# Tuning a nanobody against a Rozella allomycis protein

The target is a 4'-phosphopantetheinyl transferase superfamily domain-containing protein from Rozella allomycis.

Target sequence: MNLKPIMKIPVTEGLVDLAMLLGIGTDLLCLRRFFDICQRRGADRVARKILSEREFAEYLKKGKDGWRYLASRFSVKEAAYKAMYPDKILELKMVSYVIGSAKPQIFVKGINNIYRFHASVSHDADMLSSFVVVEKDTTNDVQ

Starting nanobody (numbered sequentially along the chain): EVQLVESGGGVVQPGGSLRLSCVASRIISGLNNMAWYRQTPGNQRDWLATIYTDGFVDYADSVKGRFTVSRDNAKNTVYLQMNSLRPEDTALYYCRDEDIRYWGQGTLVTVSS

The two are predicted to dock like this:
Amino acid sequence: MNLKPIMKIPVTEGLVDLAMLLGIGTDLLCLRRFFDICQRRGADRVARKILSEREFAEYLKKGKDGWRYLASRFSVKEAAYKAMYPDKILELKMVSYVIGSAKPQIFVKGINNIYRFHASVSHDADMLSSFVVVEKDTTNDVQ
Amino acid sequence: EVQLVESGGGVVQPGGSLRLSCVASRIISGLNNMAWYRQTPGNQRDWLATIYTDGFVDYADSVKGRFTVSRDNAKNTVYLQMNSLRPEDTALYYCRDEDIRYWGQGTLVTVSS
């Protein structure tokens, strides 16, 4: 009887590679309250304060849905900020949350090869929830 | 599996220009969001620019105005046009697929008189 395949089930080296968690952040946003802020202050003014250049170009295409675009990006960026604080202080405009190809991604200007960000966004009724995890980018070796 | 091959590196005088290419092969679903980085010995790779699938480009402040990134989705190729080159631009230049975080092999650019 050969029992060698059983000895291969746990691989400690794989677990060490996956244990590079650096931070976690969450944010909860009331959509109606955020809409009201956009209406009072002007959505374009809010966008200029919150959005990266990449996101602002995309925002301009949203028309009436622009405030929803802003809400999701603000919430994701708040969660990302909390995930990195205090080790790195993220500015809102450094961060781009991009949806469209395979899965949503966070790009952070200048450090996207150092850190890898994972985000999940959910909403129900009047609430939007964001969750961000940060890990070390294991593909960026210094030789 | 995706392979990324950079080319177009070489030796150039200060003030000169070079055009780098990054060709992606073995792609099933087309060219992703792509970025250019550069590396000097003993240092981490520095981000230079990201070109998104829709053609929008973000640039690092250090190269904005001198470097231009473009993409040709039909050829699965990203380009880095480098103008007004300076000695501090001497580095090994890499492209990376930012969706799957896969690196190219690198191409060497040397700027010297």

Every structure and outcome here is a computer prediction, not a laboratory measurement.

## CDR3 and the target's loops

Problem: In round 1, with the starting nanobody as the reference, what does the CDR3 mutation R96→Y do?

Solution: It is predicted to diminish binding. R96 forms a salt bridge with target D137, hydrogen-bonds to T139 and the N112 backbone, and rests against N113. Tyrosine keeps only the N113 contact, and the pose shifts. An uncharged ring probably cannot replace arginine beside an aspartate.

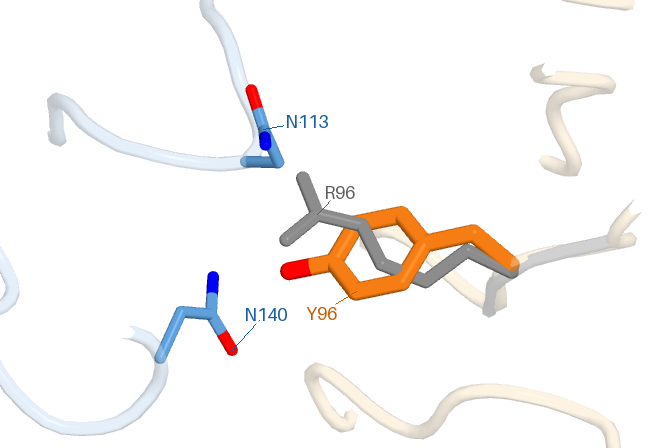
R96→Y (old binder laid onto the new pose), with the old side chain gray, the new one orange, and target N113 and N140 blue. Only one of the repeated predictions is pictured each time, with dashes for its possible hydrogen bonds; the text counts only contacts that most of the models share.

Problem: Round 2 tries R101→F, also in CDR3. How does it compare?

Solution: The variant scores below the reference. Although R101 lies against the like-charged target R116, it also forms a salt bridge with D137 and a hydrogen bond to the N112 backbone. Phenylalanine touches R116 and D137 but makes neither bond, which apparently outweighs any relief from repulsion.

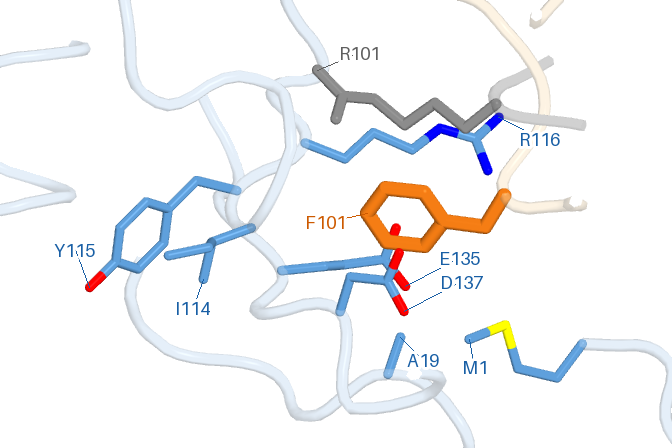
R101→F (old binder laid onto the new pose) near target Y115, R116 and D137.

Problem: What follows from E98→K in round 3?

Solution: This CDR3 mutation is predicted to be strongly deleterious. E98 lies against target F107 and hydrogen-bonds to N112. With lysine, no reliable binding mode emerges. Losing a negative charge between the nanobody's R96 and R101 may be the trouble.

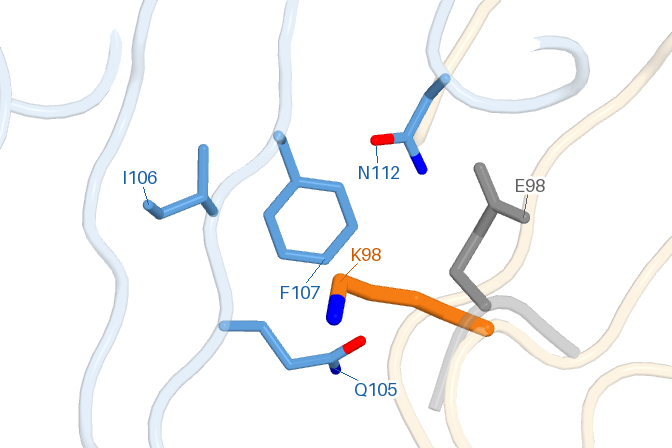
E98→K (variant laid onto the earlier pose) near target Q105, F107 and N112.

## CDR2 and CDR3 along the target's helix and strands

Problem: Round 4 combines D54→N in CDR2 with R101→M. What happens?

Solution: The pair is predicted to impair binding severely, and the model cannot place the nanobody with confidence. Neutral side chains cannot form either original salt bridge, from D54 to R54 on a target helix or from R101 to target D137. Their separate costs are unknown.

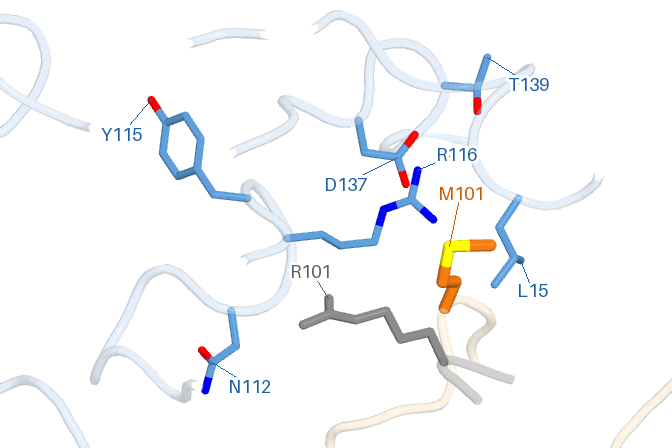
R101→M near target N112, R116 and D137.

Problem: How do T50→M in CDR2 and D99→R in CDR3 fare in round 5?

Solution: Together they are predicted to boost binding, and both enter the reference. Like threonine, M50 contacts F107 on a target strand, and its longer nonpolar chain may cover the ring better. D99 hydrogen-bonds to target Q105, whereas R99 only grazes Q105 and R116. Neither mutation can take the credit alone.

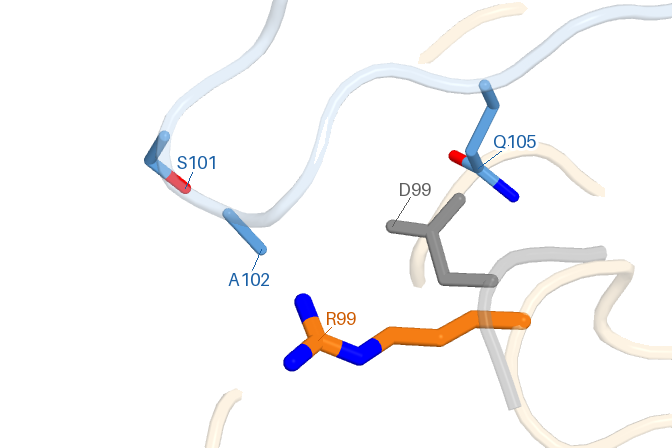
D99→R near target S101, A102 and Q105.

Problem: What is the effect of R96→Q with E98→M in round 6?

Solution: This variant scores far below the reference. Q96 gives up the bonds to target D137 and the N112 backbone, and merely brushes N113. M98 touches target F107 and N112 but lacks E98's backbone hydrogen bond to Q105. The lost salt bridge echoes round 1, though either mutation could contribute.

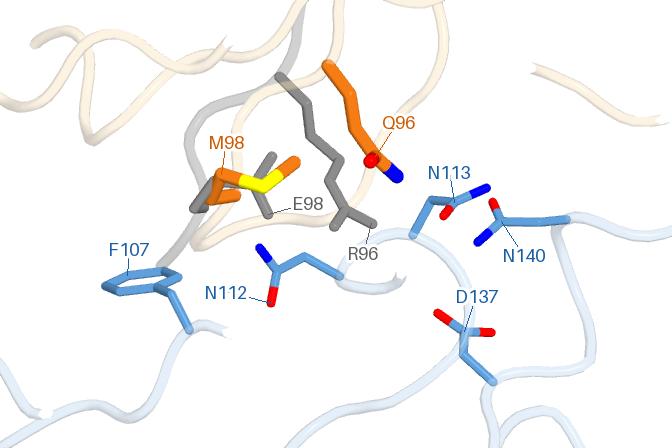
R96→Q and E98→M near target F107, N112, N113 and D137.

Problem: Round 7 returns to CDR3 with R99→T. What is the result?

Solution: Threonine is predicted to improve binding, and the reference now carries M50 and T99. Where arginine hardly reaches the target, T99 nestles against Q105 and hydrogen-bonds to it through both backbone and side chain. A short polar residue seems to suit this glutamine, which the original aspartate also bonds to.

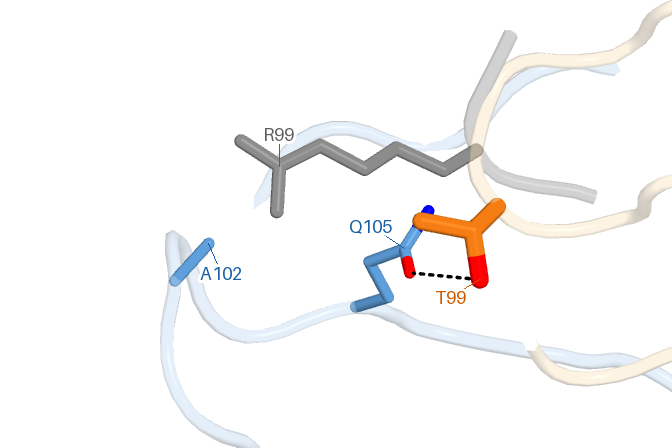
R99→T near target A102 and Q105.

Problem: What does M50→V do to CDR2 in round 8?

Solution: It is predicted to diminish binding sharply. M50 sits against target F107, while the shorter valine scarcely reaches it. The nanobody's Y52 regains contact with F107, but T99 loses its backbone bond to Q105. Methionine's reach probably matters, although the similarly short starting threonine does touch the ring.

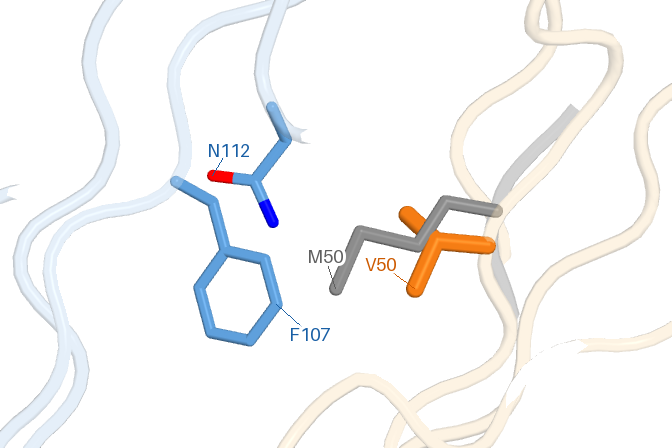
M50→V near target F107 and N112.

## Around the target's R54 and R116

Problem: Round 9 makes the CDR2 mutation Y52→N. How does it fare?

Solution: A large drop in binding is predicted. Y52 lies against both R54 on the target helix and V98 on a strand. With asparagine, the model finds no dependable arrangement, suggesting that a small amide cannot replace the broad ring.

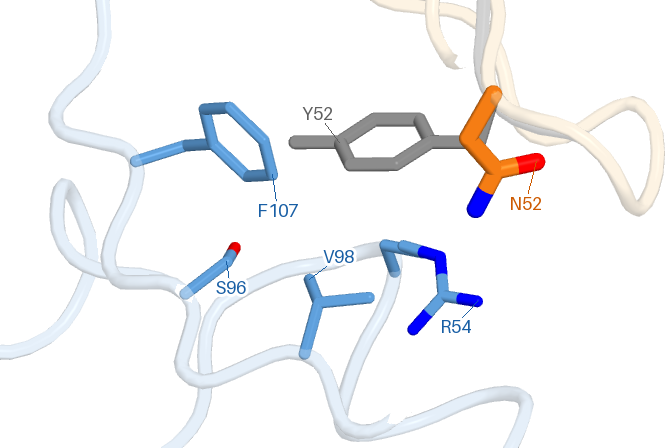
Y52→N (variant laid onto the earlier pose) near target R54, V98 and F107.

Problem: In round 10, what comes of R101→V?

Solution: Valine scores below the reference. It touches target R116 and T139 but forfeits arginine's bonds to D137 and the N112 backbone. As with phenylalanine, nonpolar contact appears to be a poor trade.

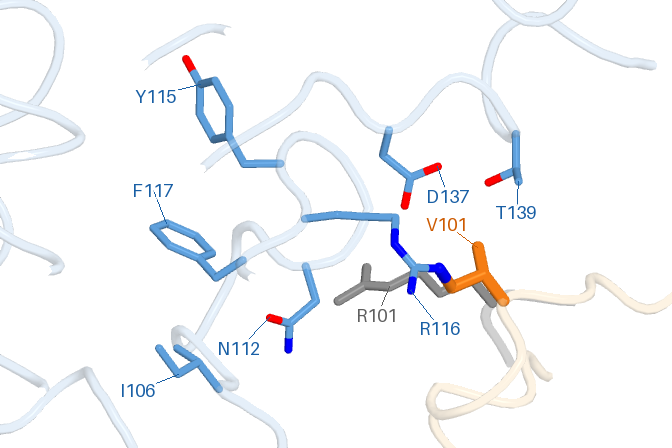
R101→V near target N112, R116, D137 and T139.

Problem: How does D54→A in CDR2 compare in round 11?

Solution: It is predicted to be deleterious. The salt bridge to target R54 disappears and the nanobody adopts a different pose, with A54 making a backbone hydrogen bond to target E78 and touching Y81 and L92. The charge pair may help hold CDR2 in its original place.

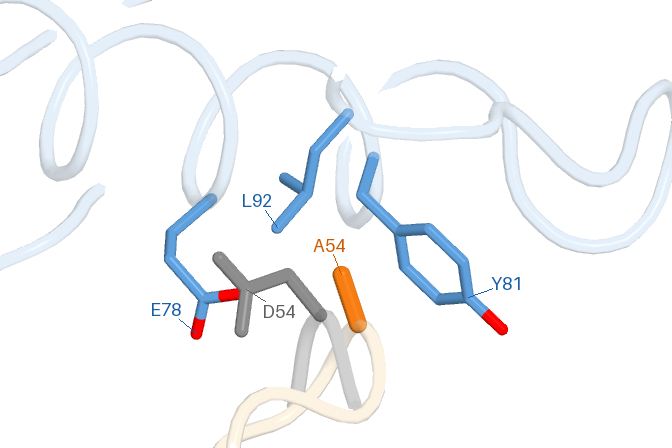
D54→A (old binder laid onto the new pose) near target E78, Y81 and L92.

Problem: Round 12 pairs D58→N in CDR2 with R101→Q. What is the outcome?

Solution: The combination scores far below the reference. Both mutations remove a like-charge pairing: D58 with target E53, and R101 with target R116. However, N58 hardly meets E53, and Q101 hydrogen-bonds to R116 while losing the bonds to D137 and N112. The nanobody's Y59 also loses its backbone bond to target K109. D58→N is not tested alone, so its share is unclear.

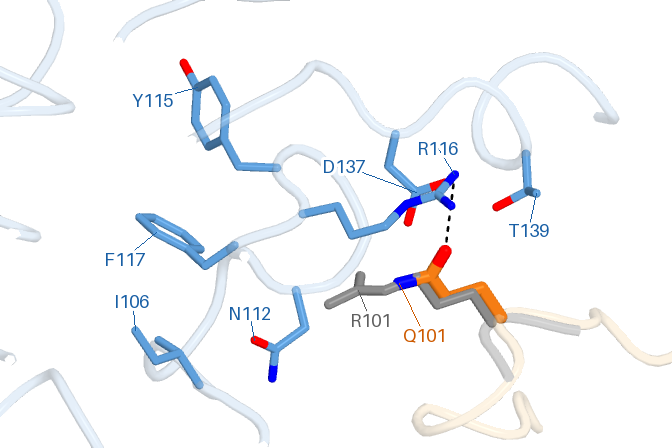
R101→Q near target N112, R116 and D137.

Problem: What do Y52→N and F56→W, both in CDR2, do in round 13?

Solution: They are predicted to impair binding greatly. In the reference, F56 lies on target E53 and R54, and Y52 on R54 and V98. The variant has no trustworthy pose. Since Y52→N does this alone, we learn only that tryptophan fails to rescue it.

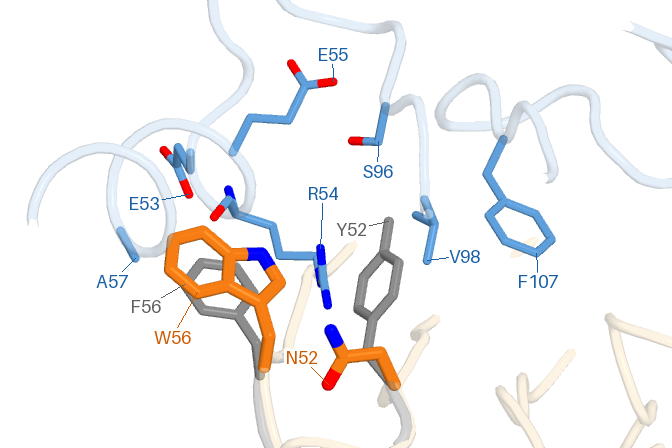
Y52→N and F56→W (variant laid onto the earlier pose) near target E53, R54 and V98.

Problem: What about Y52→M in round 14?

Solution: Methionine is predicted to be highly deleterious, again leaving the pose uncertain. With both a polar and a flexible nonpolar replacement faring badly, tyrosine's flat ring seems important against target R54 and V98.

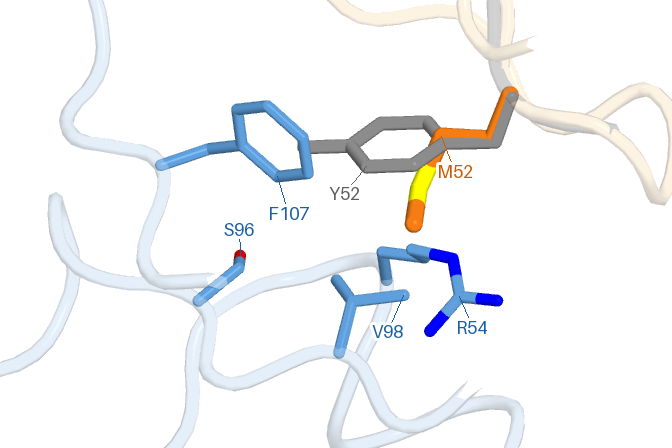
Y52→M (variant laid onto the earlier pose) near target R54, V98 and F107.

## CDR3 beside the target's F107 and D137

Problem: Round 15 joins E98→M and R101→F. How does the pair fare?

Solution: It scores far below the reference. M98 keeps the contact with target F107 and adds a backbone hydrogen bond to Q105, but F101 retains only the R116 contact. The pose shifts, and the nanobody's R96 and T99 lose hydrogen bonds to the target. Removing both charges may unsettle CDR3, though their effects cannot be separated here.

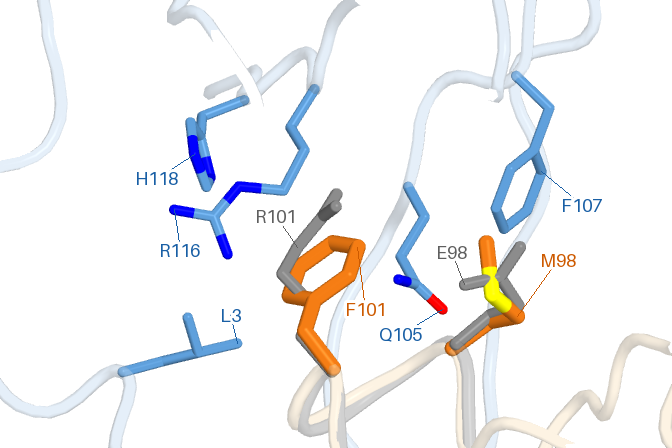
E98→M and R101→F (old binder laid onto the new pose) near target Q105, F107 and R116.

## What the target wants

The best design comes from round 7 and differs from the start by T50→M and D99→T. It scores far above the start, with a confidently predicted interface.

Final nanobody: EVQLVESGGGVVQPGGSLRLSCVASRIISGLNNMAWYRQTPGNQRDWLAMIYTDGFVDYADSVKGRFTVSRDNAKNTVYLQMNSLRPEDTALYYCRDETIRYWGQGTLVTVSS

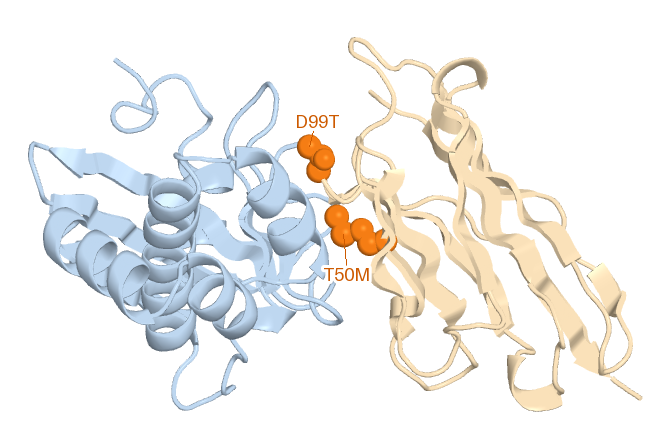
The final complex, with the target pale blue, the nanobody pale orange and the mutated side chains as orange spheres.

In CDR2, the predictions favor a long nonpolar M50 against target F107, an aromatic Y52 over target R54 and V98, and an acidic D54 paired with target R54. In CDR3, they favor arginines at 96 and 101 to engage target D137 and the N112 backbone, glutamate at 98 beside target F107, and a small polar T99 for target Q105. Framework residues Y37, R45, W47 and W103 also contact the target's loops but are untested.

The predictions argue against shortening residue 50, removing the ring at 52, reversing the charge at 98, or giving up the salt bridges. Even when a like charge sits nearby, as at R101, check what bonds a residue makes before replacing it.